The target was a YlbF family regulator from Eubacteriales. Its site combined a largely hydrophobic helical surface with loops rich in proline and leucine, and the binder was a helical minibinder of 67 residues.

Target sequence: MSYIDKARELGEALKQTPEVQAILAAEAAIKADPEANEAFIQYQEKESQIVTTQMISKVIPEKDALALIDLKVRLMNKHSLIRTYFQAQQSFERVMAMVNLTITTTIHGMPSADQLPLPDEIKNMAQKVLESIGGGKQSKTLEIPKDMKLPPGLKLPPGLKIPGLSE

Starting binder: SVKDMSKTSKKIKIDILHDTMKKIIEERFGKDAADNFGKDQLLDFVEENREIFGDKLVEFVRELLEN

A model of the two together, with the target as the first chain:
Amino acid sequence: MSYIDKARELGEALKQTPEVQAILAAEAAIKADPEANEAFIQYQEKESQIVTTQMISKVIPEKDALALIDLKVRLMNKHSLIRTYFQAQQSFERVMAMVNLTITTTIHGMPSADQLPLPDEIKNMAQKVLESIGGGKQSKTLEIPKDMKLPPGLKLPPGLKIPGLSE
Amino acid sequence: SVKDMSKTSKKIKIDILHDTMKKIIEERFGKDAADNFGKDQLLDFVEENREIFGDKLVEFVRELLEN
Repeated sequence: MSYIDKARELGEALKQTPEVQAILAAEAAIKADPEANEAFIQYQEKESQIVTTQMISKVIPEKDALALIDLKVRLMNKHSLIRTYFQAQQSFERVMAMVNLTITTTIHGMPSADQLPLPDEIKNMAQKVLESIGGGKQSKTLEIPKDMKLPPGLKLPPGLKIPGLSE
Repeated sequence: SVKDMSKTSKKIKIDILHDTMKKIIEERFGKDAADNFGKDQLLDFVEENREIFGDKLVEFVRELLEN
């Protein structure tokens, strides 16, 4: 079986994830709402213009990149359907990060958790991450055992932007 | 190239630490927090929680991200 056939099988597996289903549902919902769809096309056209400028001039001016970010934020604030779409994309980036890590460690090898200077309380969790990547046994990537002790007093990093979080 | 091989080893370690910390954040703070936790926040997270993670991990992460 060629690596292209394996990639096709991966694509079919990804289609079954809740993250891909959420993207597809959000796209359909945008298309069904004329106001959201028109705004989303505006974003896509601006993004396309920036890509075209980069191909011609080989650089993206910082002003254009910031303008695209500002447009994205404005549209997410104005259209809940567009916000849902970008939030679904953000969740999917996590799935793809795991896929990429699995591919990379298959090619280059896997470090053991003992090679990371982790406190003992967390080494078991890091070992489970390593097992999910290299052992061929797949648990849900976002689950940890209920009996695993988390350190008390853990704080989020400063500047993490999520709605409605305590601490 | 040889430079790419060295960067790849560091990238693998960063990615493992990032995913481990995402699982910790998800369990404690929920999926939305985990989904918004990027690699650019990894150092800040371990520094904010230095008393939990220890000085060795903070310096390890700092060195991985600076080189």

Every structure and binding verdict here was computed, not measured. Each step was made on the best binder so far, the working design, and compared with it.

## Step 1: Position 57

For L57->F, the predicted binding verdict was unfavorable. The leucine, on binder helix 4, had rested against target P117 and L118, and with phenylalanine the binder could not be placed reliably. The ring may have been too bulky to sit against that loop.

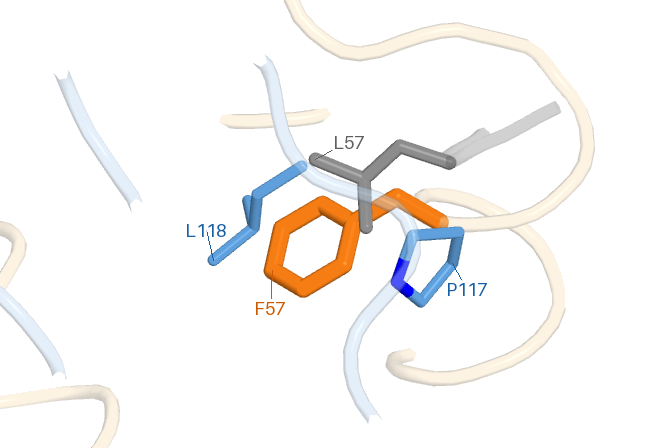
L57->F beside target P117 and L118, with the old side chain gray, the new one orange and target residues blue. These views use one predicted model apiece and draw its polar contacts as dashes; only those that persist from model to model count as bonds in the text.

## Step 2: Positions 27 and 49

The binder bearing E27->S + N49->V was predicted to engage the target less tightly than the working design. On binder helix 1, E27 had touched target L150, while N49 on helix 3 lay against target L154 and K155, hydrogen-bonding to the latter's backbone. No dependable pose emerged. Valine's side chain cannot make that bond, but either edit could have been responsible.

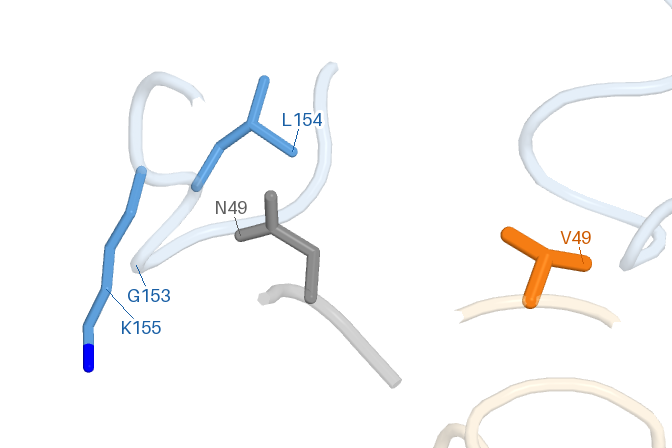
N49->V laid onto the earlier pose, near target G153, L154 and K155.

## Step 3: Positions 5 and 56

In the model, M5->Q + K56->Y likely disfavored complex formation. Binder M5, in a loop, had only grazed target H108, as K56 on helix 4 had grazed target P117. Such faint contacts did not explain why the variant lacked a convincing pose.

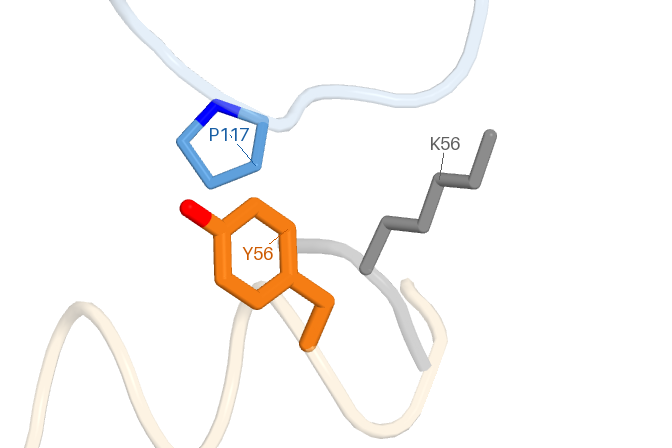
K56->Y beside target P117.

## Step 4: Position 31

Relative to the working design, K31->R was predicted to bind about the same. The lysine on binder helix 2 had hydrogen-bonded to target S91, whereas arginine sat near the like charge of target R94. That unpromising exchange had no evident cost, and the starting binder remained the working design.

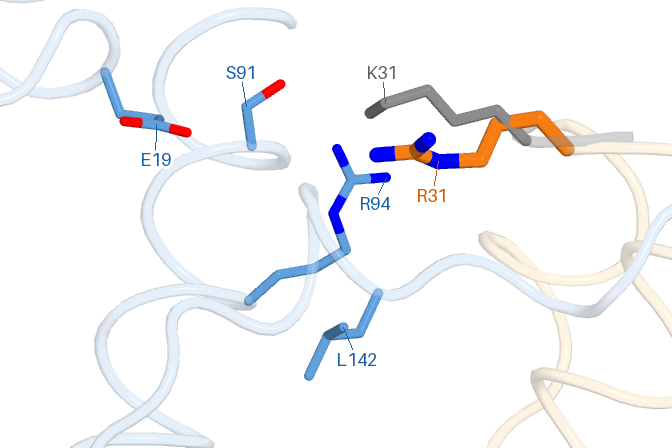
K31->R with target E19, S91, R94 and L142.

## Step 5: Position 57

For L57->A, computed binding showed a gain over the working design. Alanine only brushed target P117 and L118, where leucine had packed, and binder F53 lost contact with target L154. Contacts alone did not explain the gain, though together with the phenylalanine result it suggested that space here was tight. A57 was carried forward.

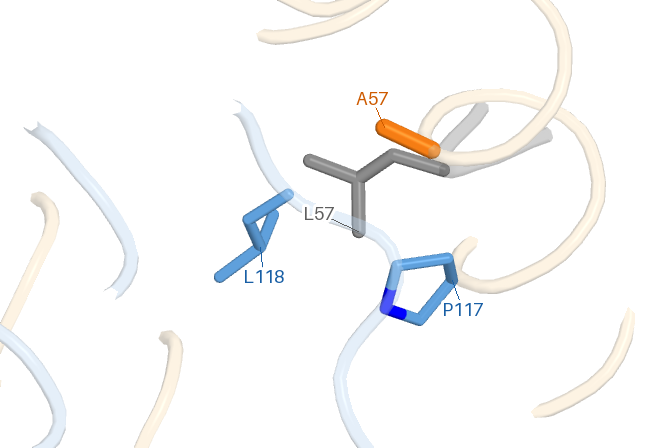
L57->A beside target P117 and L118.

## Step 6: Position 26

For E26->A, the modelled verdict was unfavorable. The glutamate on binder helix 1 had formed a salt bridge with target R94, and alanine made no lasting contact. Binder K23 picked up target L142, but this apparently could not replace the charge pair. E26 stayed.

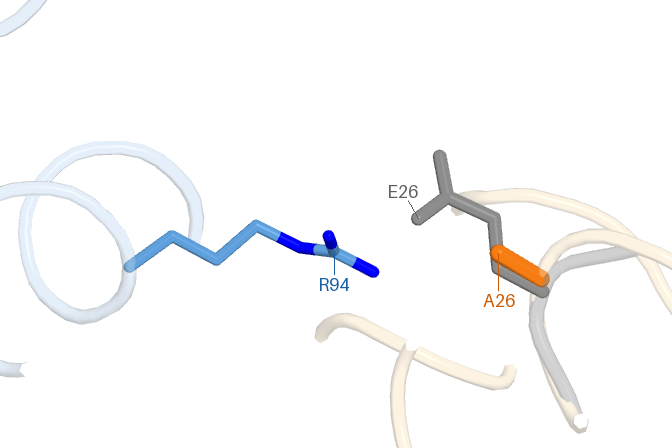
E26->A beside target R94.

## Step 7: Position 29

The binder bearing F29->Y was expected to hold the target about as tightly as the working design. From binder helix 1, phenylalanine had lain across target L154, K155 and L156. Tyrosine kept the L156 contact and hydrogen-bonded to the L154 backbone, while binder K23 and R28 lost packing against target I144 and L154, respectively. The changes plausibly cancelled, and F29 was retained.

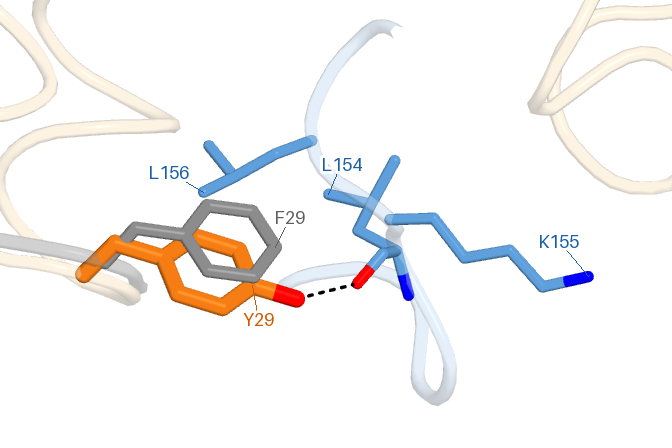
F29->Y with target L154, K155 and L156.

## Step 8: Position 23

K23->D likely favored complex formation, by the prediction. The lysine on binder helix 1 had leaned on target V129 and I144, and in the starting complex it had been close to the positive charge of target R94. Aspartate instead formed a salt bridge with that arginine. As with binder E26, an acid seemed to suit this patch, and D23 joined the working design.

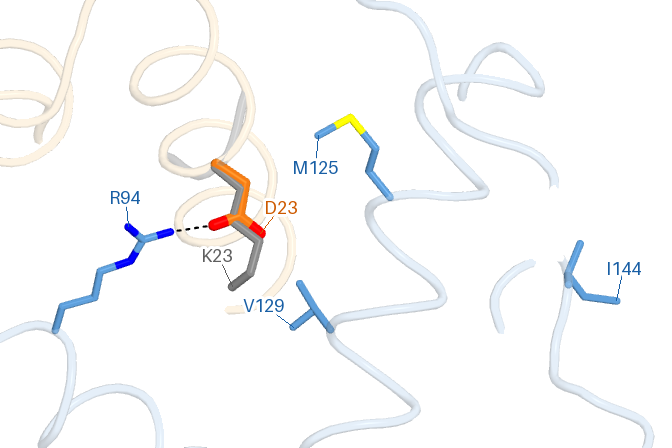
K23->D with target R94, M125, V129 and I144.

## Step 9: Position 37

Against the working design, F37->P was predicted to bind far worse. The phenylalanine, in the loop after binder helix 2, had covered target P157, and the variant had no trustworthy pose. Proline both removes the aromatic surface and constrains the backbone, so either effect could have mattered.

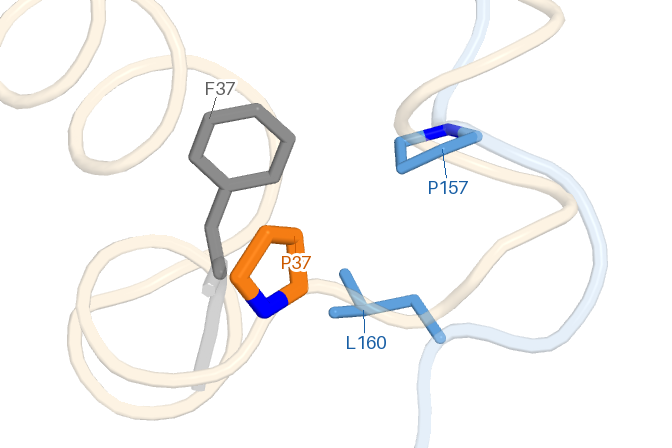
F37->P laid onto the earlier pose, near target P157 and L160.

## Step 10: Position 19

With D19->F, modelled binding improved on the working design. The aspartate on binder helix 1 had by now made a salt bridge and a backbone hydrogen bond with target R94, while touching target M98 and V129. Phenylalanine traded the polar links for packing across target A97, M98, L101 and V129, a nonpolar patch that probably suited a charge poorly. Binder D35 took up a salt bridge with target R94, and binder K13 gained a hydrogen bond to target Q115. F19 was kept.

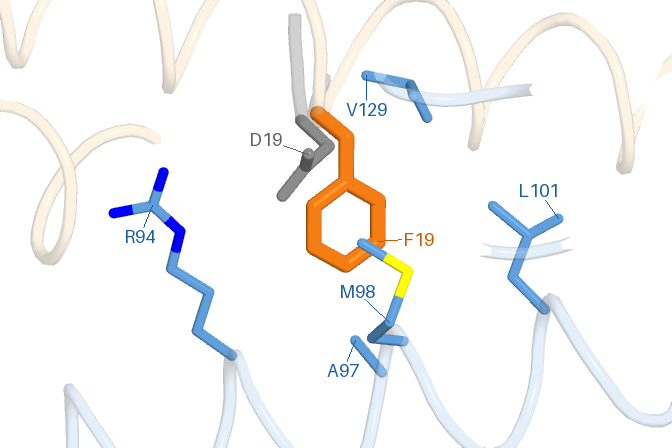
D19->F among target R94, A97, M98, L101 and V129.

## Step 11: Positions 19 and 49

For F19->I + N49->I, the computed verdict was strongly unfavorable. The binder gave up both the ring on the patch around target M98 and the amide that bonded to the backbone of target K155, and its placement became uncertain. Both variants that replaced binder N49 fared badly, which cast suspicion on that change, but neither isolated it.

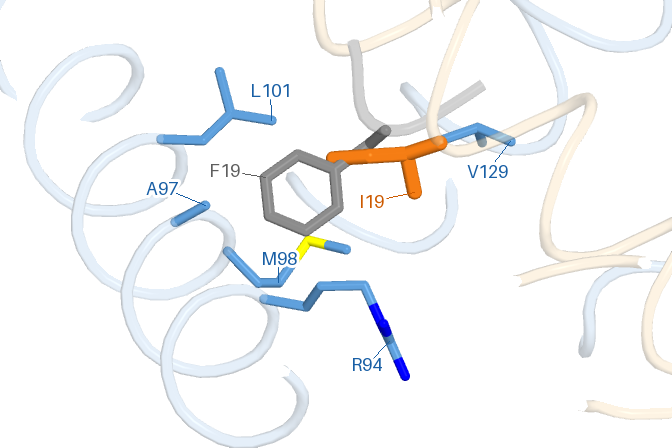
F19->I with target R94, A97, M98, L101 and V129.

## Step 12: Position 19

The binder bearing F19->N was predicted to engage about as tightly as the working design. Asparagine still touched target M98 and V129 but no longer packed against A97 or L101. Since a small neutral residue matched the ring, the earlier gain may have owed more to removing aspartate's charge than to adding bulk. F19 stayed.

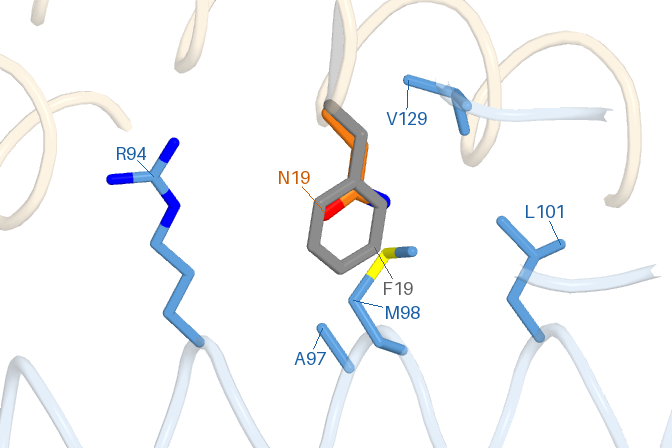
F19->N facing target R94, A97, M98, L101 and V129.

## Step 13: Position 33

In the model, A33->V likely left complex formation unaffected. Alanine on binder helix 2 had only skimmed target L156, L160 and I162, and valine settled against L156 and I162. Binder N36 gained contact with target I162 as binder D32 lost it, so the packing may mostly have been redistributed. The edit was not kept.

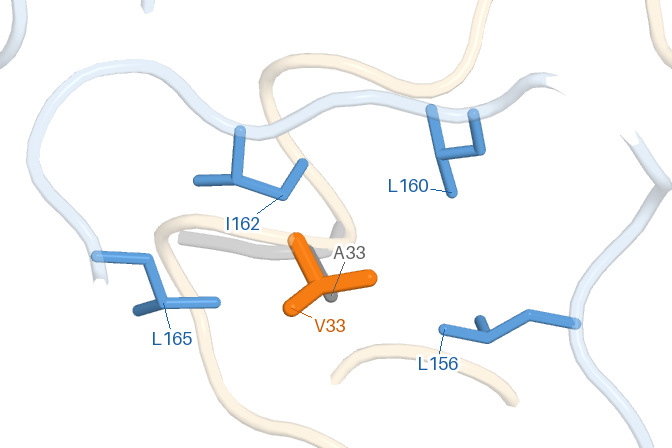
A33->V near target L156, L160, I162 and L165.

## Step 14: Position 53

Relative to the working design, F53->M was expected to bind much the same. Both side chains reached target I122 from binder helix 3, suggesting that this hydrophobic contact did not require a ring. F53 remained.

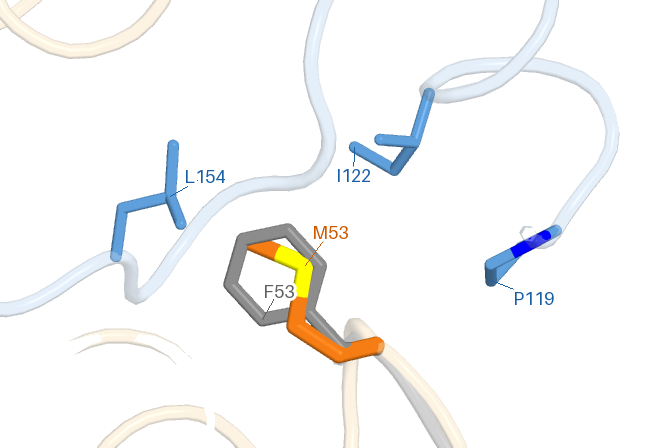
F53->M with target P119, I122 and L154.

## Step 15: Positions 27 and 53

For E27->I + F53->Y, predicted binding was roughly at parity with the working design. The pose shifted: binder position 27 moved from target L150 to I144, and the tyrosine added target L118 and M148 to the existing I122 contact. Binder I24 exchanged target L150 for M148, while binder R28 traded hydrogen bonds to the backbone of target L150 and P151 for packing against I144 and K146. New contacts seemed only to offset lost ones, and neither edit was kept.

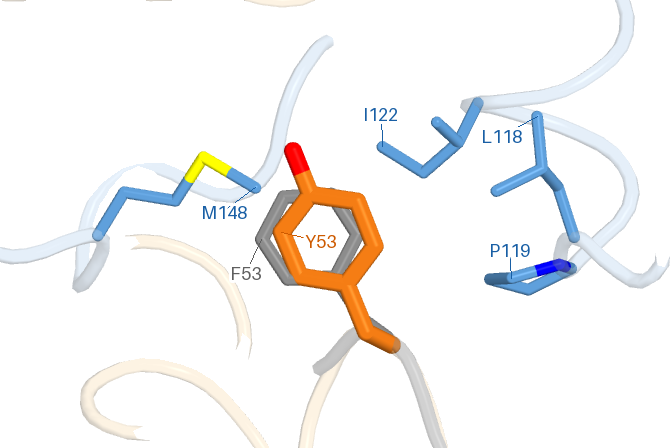
F53->Y with the old binder laid onto the new pose, near target L118, P119, I122 and M148.

## Step 16: Positions 33 and 36

For A33->L + N36->Y, the predicted verdict was favorable. Both original residues on binder helix 2 had made only glancing contacts. Leucine now lay against target L156, L160 and K161, and tyrosine spanned target Q90, I162 and P163. Binder F37 also gained target L160, although binder F29 lost target K155. The larger side chains probably filled a loosely packed region, but their contributions could not be separated. Both were carried forward.

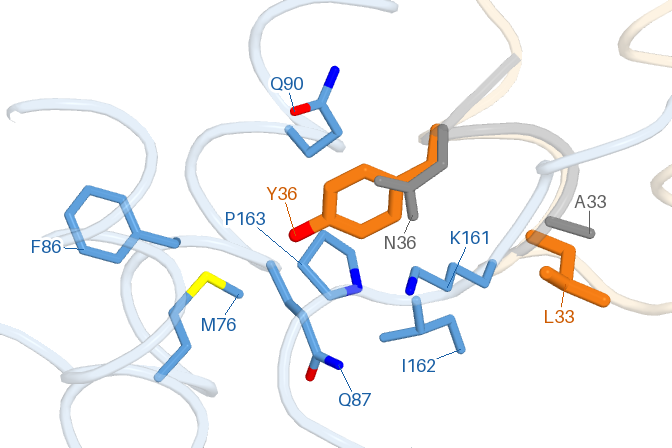
A33->L + N36->Y with target residues including Q90, K161, I162 and P163.

## Step 17: Position 37

The binder bearing F37->E was modelled as engaging less tightly than the working design. The ring had rested on target P157 and L160, where glutamate found no stable partner, as one might expect of a charge facing a nonpolar surface. Some packing appeared elsewhere, but binder D23 lost its salt bridge to target R94, and binder K31 its hydrogen bond to target S91. F37 stayed.

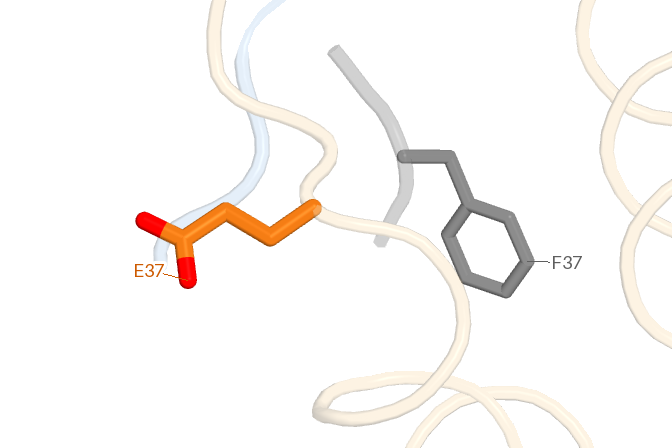
F37->E with the old binder laid onto the new pose and no target residue close enough to draw.

## What the target wants

The best design came from step 16 and carried D19->F + K23->D + A33->L + N36->Y + L57->A. It was predicted to bind far better than the start, with a confidently modelled interface.

Final binder: SVKDMSKTSKKIKIDILHFTMKDIIEERFGKDLADYFGKDQLLDFVEENREIFGDKAVEFVRELLEN

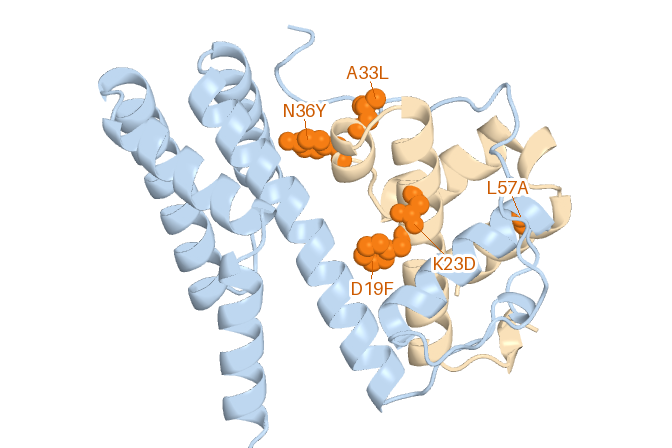
The final complex, with the target pale blue, the binder pale orange and side chains that differ from the start as orange spheres.

The predictions favored a binder that laid the nonpolar face of helix 1, including I12, I16 and I24, along the target's helices, with acids at 23 and 26 to meet target R94. Nearby binder position 19 did better uncharged, with phenylalanine and asparagine about equal.

Along the target's loop from L154 to P163, the models favored broad hydrophobic cover: an aromatic residue at binder position 29, phenylalanine at 37, and leucine at 33 paired with tyrosine at 36. Binder position 53 accepted methionine as readily as phenylalanine, whereas 57 did best small.

The changes to avoid, on these predictions, were extra bulk at 57, loss of the acid at 26, and proline or glutamate at 37. Keeping binder N49 and its hydrogen bond to the target backbone also looked prudent, although that rested only on paired edits.